# Minibinder variants against a Kineococcus acetyltransferase

The target is a GCN5-related N-acetyltransferase from Kineococcus.

Target sequence: MEGDPVARPAVEVRDAGAGDIDVLMGLYASARFDQGQLRTATATVRARLLRALEHGEVQVLLASLGAQPAGYALITTSPLLPLGSSAGPSIEHLHVVPHLRRRGVGRALLRRAMLLAQADGADQVACTVLPGDREYTRYLARLGFAPVVVRRAVPLPVLRRRLAEGPPALAHTTDVVARRRSLRARLARAGAPGPGSPPAGVPTAS

Starting binder: SFEKDLKKFLKKIKKELRKLGYKVTKTKIDKQFIFMEVDGKKVMGIVYLDENELIALLFPEDKNSNLKLPTFYYKIKR

In silico complex, binder last:
């Protein structure tokens, strides 16, 4: 029987709406699974995504191979801070299900995002990359994406506590110096090389 | 565990599909995905957890398939 094997389907990309919420939750769970997060409280995510889709606060591109959902791109509109010179689509998350990778799904999602940017008169497309996602970073670099900003965040309770501590007092500064001197003396007596501790504050996500 | 619950869920899905008259073969679990053949056609299931309930969405590979694949639910006991 000729044609019995299913022909390789082309990647189709469309806008997702509220009616796609269950498919999107499944794809979101796939993305969370790849990040090692097996248990996810999804009720709040579902409600927020559904509202965002209904109110046009986000745009979600849904990619399919045949009838099978293969990936998504979640897009917001945000100017590049602090430049303010162009507003364009920002891909906050791009995910391709693992067993459907290397079939052009990611490229198709990016092409559609490029077309959206062109239609809006934007000069560029941005992607948010999570720390430690080396594969995604390399993929984007090969396509010409360059880093432009670093976004840093702090939980409110932590920030509140740190602001209440204030600058170190003189006695506090003296204690820190003494502590560092004592640590160095202990390490020198042990004869060990410096502790080689992992560098704090290095912004390398890997 | 999620893996144990997912295996129980797959058993339920196979039982329900067979009640609907389908032949279900070649089942496999990979992470949160279920793969199977339903009347000889490849089907992918995406499973996610919503509160205490597993939800499975089933998608045939061929979009011209005439398979009618319902959404399945499995309440997790704690």
């Amino acid at each position: 029987m000729e044609g019995d094997p299913v022909a390789r389907p082309a990647v189709e990309v469309r806008d997702a709406g509220a009616g796609d919420i269950d498919v999107l939750m499944g794809l979101y769970a796939s993305a969370r699974f790849d990040q090692g997060q097996l248990r996810t409280a999804t009720a709040t995510v579902r409600a927020r995504l559904l509202r965002a889709l209904e109110h046009g606060e986000v745009q979600v591109l849904l990619a399919s191979l045949g009838a099978q959902p293969a990936g998504y791109a979640l897009i917001t509109t945000s100017p590049l801070l602090p430049l303010g010179s162009s507003a364009g689509p920002s891909i906050e998350h791009l995910h391709v299900v693992p067993h459907l990778r290397r079939r052009g799904v990611g490229r198709a999602l990016l092409r559609r995002a490029m077309l959206l940017a062109q239609a809006d008169g934007a000069d560029q497309v941005a992607c948010t990359v999570l720390p430690g996602d080396r594969e995604y970073t390399r993929y984007l670099a090969r396509l010409g994406f360059a880093p432009v900003v670093v976004r840093r965040a702090v939980p409110l309770p932590v920030l509140r506590r740190r602001l209440a501590e204030g600058p170190p007092a003189l006695a506090h500064t003296t204690d820190v110096v003494a502590r560092r001197r004592s640590l160095r003396a202990r390490l020198a007596r042990a004869g060990a090389p410096g502790p080689g501790s992992p560098p704090a504050g290095v912004p390398t996500a890997s | 565990s999620f893996e144990k619950d997912l295996k129980k869920f797959l058993k339920k899905i196979k039982k329900e599909l067979r009640k609907l008259g389908y032949k279900v073969t070649k089942t496999k679990i990979d992470k949160q995905f279920i793969f199977m053949e339903v009347d000889g056609k490849k089907v992918m299931g995406i499973v996610y957890l919503d509160e205490n309930e597993l939800i499975a969405l089933l998608f045939p590979e061929d979009k011209n398939s005439n398979l009618k694949l319902p959404t399945f639910y499995y309440k997790i006991k704690r």

All structures and binding effects described here are computed predictions, not measurements.

## 1. I46Q

Due to I46Q, the predicted interaction is undermined. Ile46, on the binder's third strand, rests against Gly26 in a target helix, and glutamine keeps that contact. Glycine leaves the helix surface exposed, and a nonpolar side chain probably covers it better than an amide with no hydrogen-bond partner. The starting design remains the parent, the best design so far and the basis of the next variant.

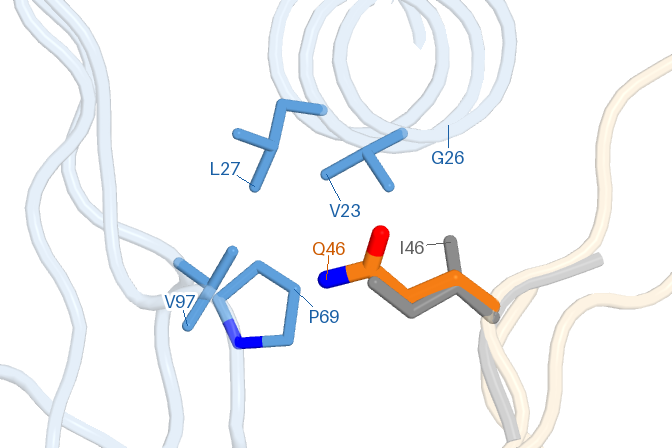
I46Q near target Val23, Gly26 and Pro69, with the old side chain gray, the new one orange and target residues blue. Here and below, any dashes link polar atoms that lie close in one sampled model; the text follows the consensus of the predictions, so the two can differ.

## 2. T71K

If T71K is introduced into the binder, binding is predicted to improve. The binder's loop residue Thr71 has no lasting contact with the target, whereas lysine forms a salt bridge with target Asp22. Its length and positive charge likely explain the gain, though binder Met44 also picks up target Pro69. This variant becomes the parent.

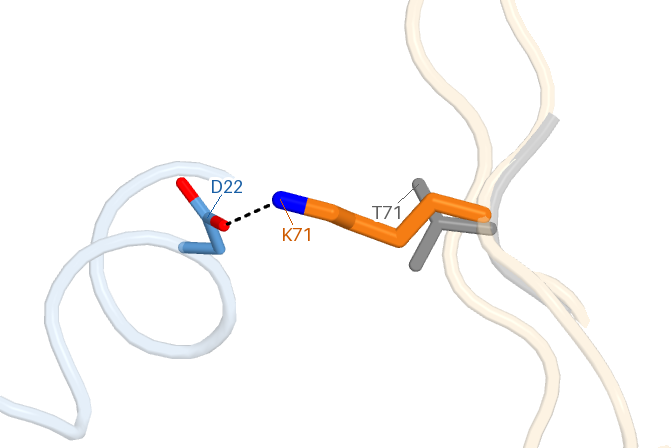
T71K beside target Asp22.

## 3. K31V

The prediction is that K31V weakens binding. In a binder loop, Lys31 lies against target Phe33 and pairs with target Asp34. Valine keeps the aromatic neighbor but cannot form the salt bridge, a loss that a new contact between binder Leu49 and target Arg39 apparently does not offset. The swap is dropped.

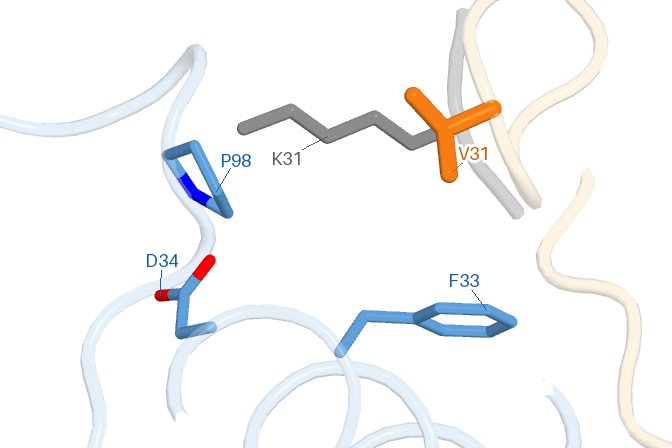
K31V with target Phe33, Asp34 and Pro98.

## 4. L49Q

With L49Q, the modelled interaction is essentially undisturbed. Leu49, on the binder's third strand, hydrogen-bonds to target Thr42 through its backbone, and glutamine does the same. A main-chain bond plausibly depends little on the side chain. The parent keeps Leu49.

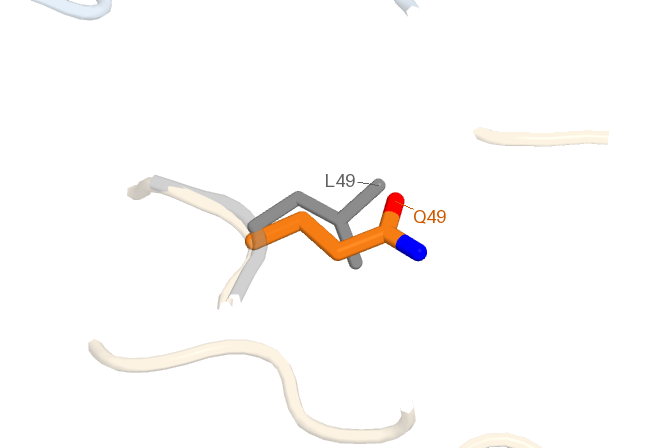
L49Q, with no target residue near enough to draw.

## 5. P60D

If the binder takes P60D, binding is expected to weaken. On the binder's fourth strand, either residue only grazes target Ala67 and Gln68. The changes lie elsewhere: binder Lys31 loses its salt bridge to target Asp34, binder Phe33 leaves target Ser30, and binder Tyr48 loses its hydrogen bond to target Asp22 while gaining contact with target Ala29. Proline may help by holding the binder in shape, and it stays.

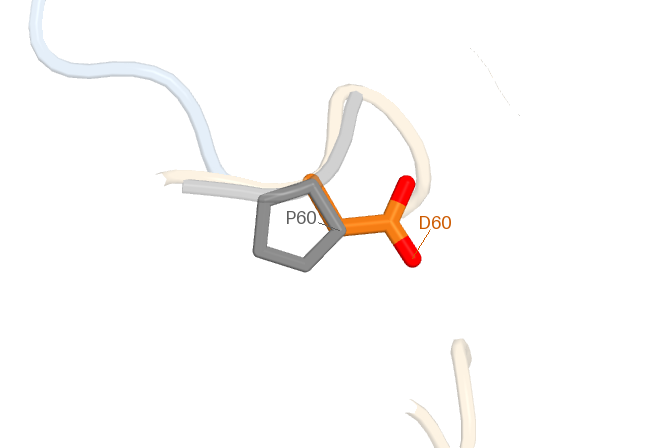
P60D, with no target residue within drawing range.

## 6. D50E

Due to D50E, the computed interaction is reinforced. Asp50, on the binder's third strand, sits against target Thr42. Glutamate instead lies along target Arg46 and forms a salt bridge with it, and binder Tyr48 gains a hydrogen bond to the same arginine. The charge is unchanged, so the extra reach is the likely benefit. This variant becomes the parent.

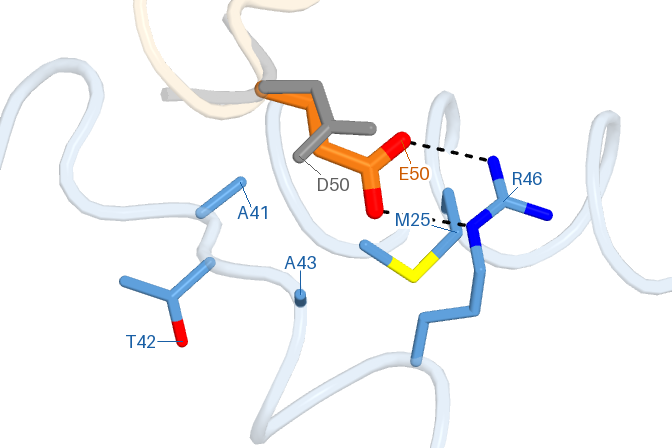
D50E with target Thr42, Ala43 and Arg46.

## 7. I46T and E61L

If I46T and E61L are introduced together, predicted binding weakens greatly. In the parent, Ile46 covers target Gly26, while the loop residue Glu61 contacts target Gln68 and shares a backbone hydrogen bond with target Ala67. The variant cannot be placed reliably on the target, so its contacts are unknown and neither swap can be singled out. Both are dropped.

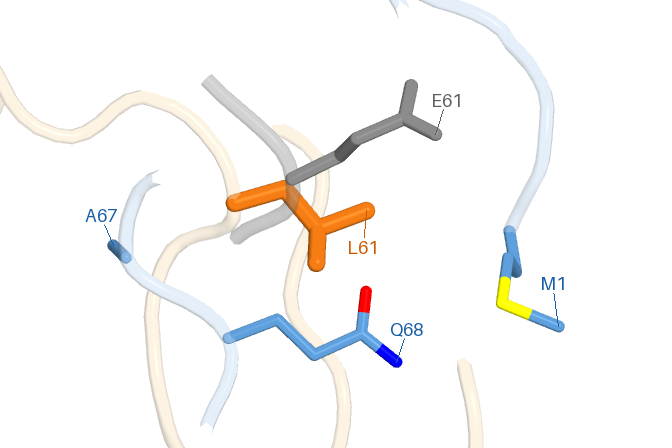
E61L with target Met1, Ala67 and Gln68.

## 8. V43R and Y48N

The expectation is that V43R with Y48N weakens binding severely. Both sit on the binder's third strand. Val43 only brushes target Gln68, and arginine finds no stable partner. Binder Tyr48 hydrogen-bonds to target Asp22 and Arg46 and covers target Met25 and Gly26, of which asparagine keeps only Met25. Other contacts shift too, and binder Phe59 loses its backbone bond to target Gln68. Losing the tyrosine is the likelier cause, but the pair does not isolate it. The parent is unchanged.

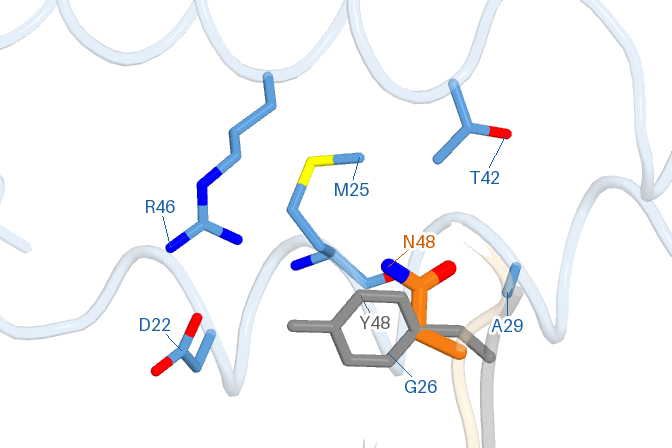
Y48N with target Asp22, Met25, Gly26 and Arg46.

## 9. K31I and F35M

Due to K31I and F35M, the predicted interaction is badly undermined. Binder position 31 still meets target Phe33, and position 35, on the second strand, still meets target His99. Lys31 shows no salt bridge in this parent. Elsewhere, binder Gln32 loses its hydrogen bond to target Ser30, and binder Glu50 no longer nestles against target Arg46. The contacts do not fully explain so large a drop, and neither swap is kept.

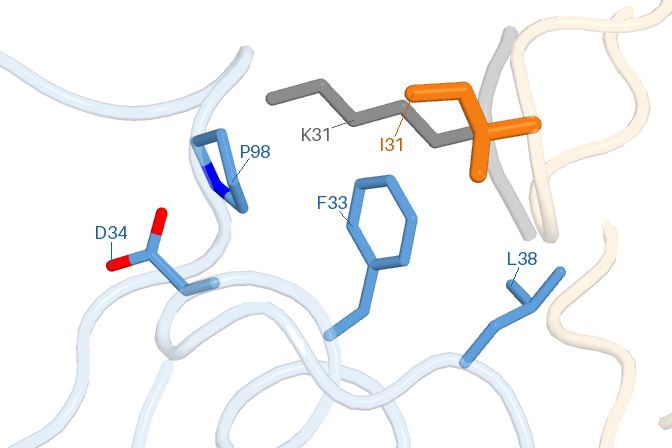
K31I with target Phe33, Asp34, Leu38 and Pro98.

## 10. Q32N and L49E

If Q32N and L49E enter the binder, binding is predicted to improve. In a binder loop, Gln32 hydrogen-bonds to target Ser30. The shorter asparagine bonds to the backbone of target Gly26 instead, keeping contact with target Ser30 and Phe33 and adding Ala29. Binder position 49 stays marginal, skimming target Ala41. Meanwhile binder Ile46 gains target Pro69, and binder Phe33 loses target Pro98. A closer fit of Asn32 to the helix is plausible, though neither swap is tested alone. Both pass into the new parent.

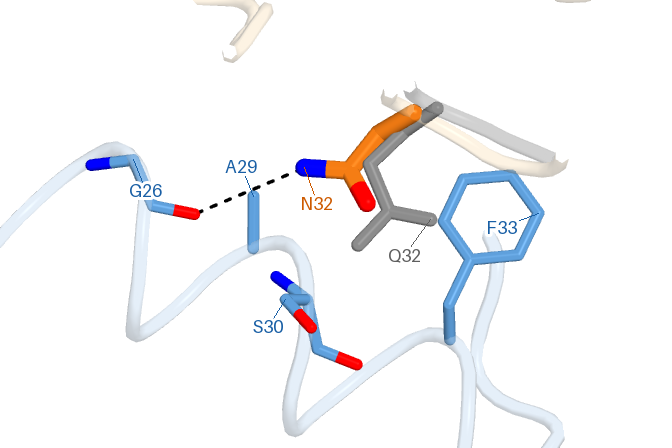
Q32N with target Gly26, Ala29, Ser30 and Phe33.

## 11. P60H and E61L

The prediction is that P60H with E61L weakens binding. Binder His60, like proline, hardly meets the target. Binder Leu61 stays against target Gln68 but lacks the backbone bond to target Ala67. Binder Phe59 also loses its backbone bond to Gln68, and binder Asn32 parts from target Ala29 and Phe33. Either swap might disturb the main chain where strand turns to loop. Both are dropped.

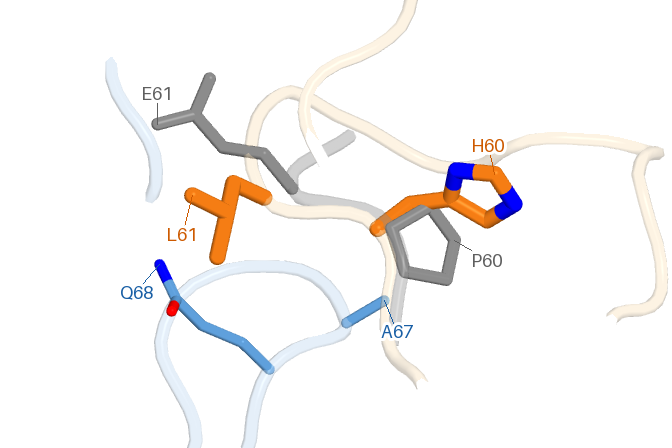
P60H and E61L with target Ala67 and Gln68.

## 12. F33N

Due to F33N, the modelled interaction is undermined. The binder's Phe33, on its second strand, fits against target Ser30, Val97 and His99, whereas asparagine scarcely reaches His99. The backbone bond between binder Glu61 and target Ala67 also disappears. A small polar group probably cannot fill the space the ring occupies. The parent keeps Phe33.

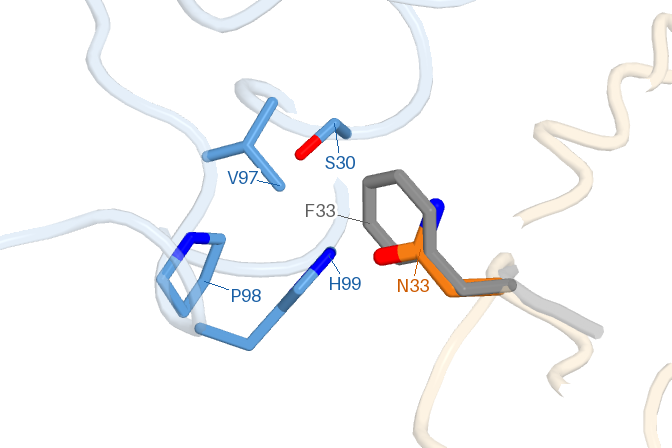
F33N with target Ser30, Val97, Pro98 and His99.

## 13. M44T and E61Q

If M44T and E61Q are introduced, binding is expected to stay about the same. Met44, on the binder's third strand, lies against target Gln68 and His99, and threonine trades that packing for a hydrogen bond to Gln68. Binder Gln61 preserves the contacts of glutamate. Binder Phe59 loses its backbone bond to Gln68, while binder Lys31 and Glu49 gain target Pro98 and Arg39, respectively. Gains and losses may cancel, and the parent stays.

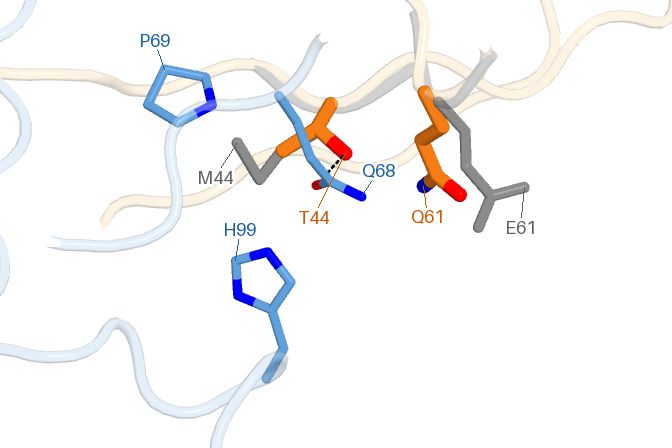
M44T and E61Q with target Gln68, Pro69 and His99.

## 14. K71R

The expectation is that K71R leaves binding largely unchanged. Arginine keeps the salt bridge to target Asp22 and adds some packing against it. This suggests that a positive charge within reach matters more than the group carrying it. The parent keeps Lys71.

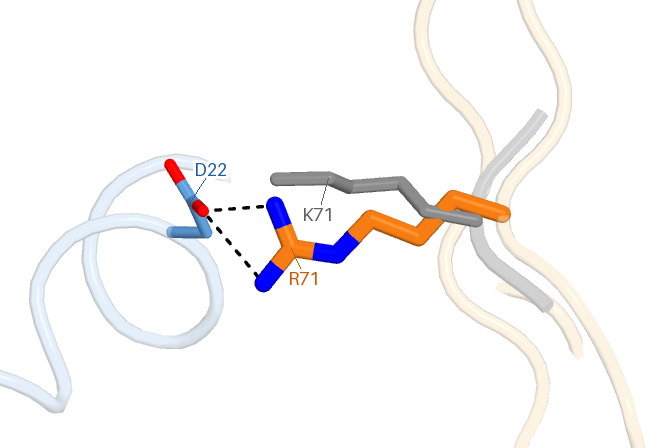
K71R beside target Asp22.

## 15. F59L

Due to F59L, the computed interaction is undermined. Phe59, on the binder's fourth strand, spans target Val23, Gln68 and Pro69, with a backbone bond to Gln68. Leucine retains only Pro69, and binder Asn32 loses contact with target Phe33. Leucine is nonpolar but seems too small to bridge the target's helix and strand. The swap is dropped.

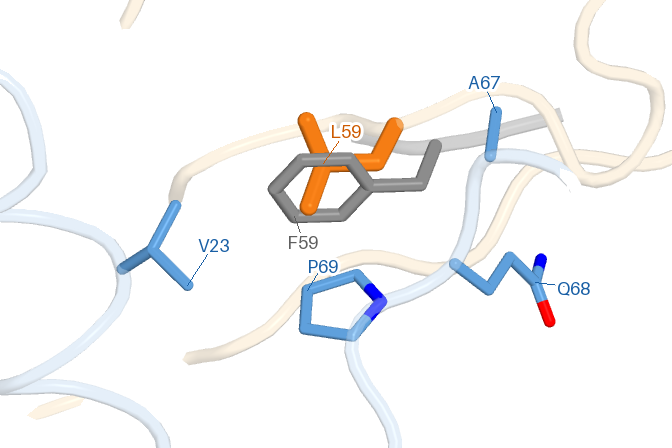
F59L with target Val23, Ala67, Gln68 and Pro69.

## 16. M44L and E51R

If the binder takes M44L and E51R, predicted binding stays about the same. Leucine meets target Gln68 and His99 as methionine does, and binder Phe33 regains target Pro98. The binder's loop residue Glu51 only grazes target Ala43, and arginine makes no lasting contact. One swap appears conservative and the other peripheral. Neither is carried forward.

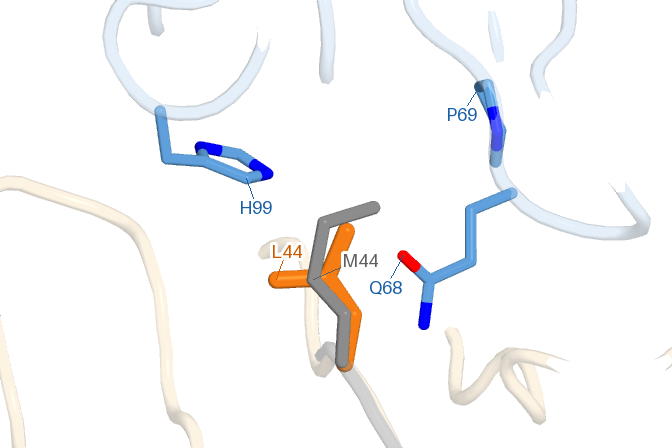
M44L with target Gln68, Pro69 and His99.

## 17. E51L

The prediction is that E51L leaves binding roughly unchanged. Leucine settles against target Ala43, which glutamate only brushes, and binder Glu49 gains target Arg39. These contacts at the rim apparently add little. The parent keeps Glu51.

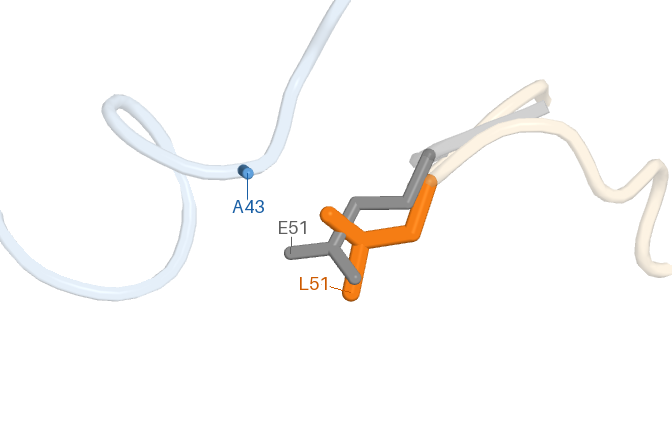
E51L beside target Ala43.

## Best design

Variant 10 is the best overall, carrying Q32N, L49E, D50E and T71K. It is predicted to bind far better than the starting design, and its interface is modelled with confidence.

Final binder: SFEKDLKKFLKKIKKELRKLGYKVTKTKIDKNFIFMEVDGKKVMGIVYEEENELIALLFPEDKNSNLKLPKFYYKIKR

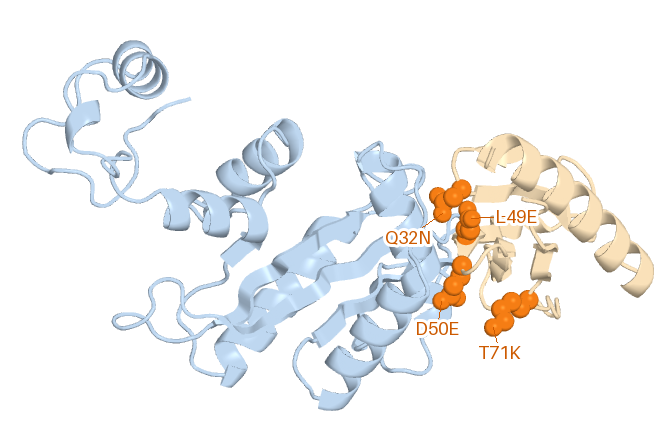
The final complex, with the target pale blue, the binder pale orange and side chains that differ from the start as orange spheres.

## What this target wants from a binder

The predictions favor an aromatic and nonpolar binder sheet. Binder Phe33 covers target Ser30, Val97 and His99, binder Phe59 spans target Val23, Gln68 and Pro69, and binder Ile46 lies over target Gly26. Binder Tyr48 combines packing with hydrogen bonds to target Asp22 and Arg46, although its importance is inferred from a paired swap.

Around that core, they favor long, complementary charges: binder lysine or arginine at 71 for target Asp22, glutamate at 50 for target Arg46, and lysine at 31 near target Asp34. Binder Asn32, tested only alongside Glu49, appears to suit the target helix. Binder positions 44, 49 and 51 tolerate the swaps tried.

The predictions argue against shrinking the binder's interface aromatics, making position 46 polar, or replacing Lys31 with a nonpolar residue. They also favor keeping binder Pro60 and the neighboring backbone bonds to target Ala67 and Gln68. Leucine at binder position 61 is suspect, since both variants containing it fare worse, but it is never tested alone.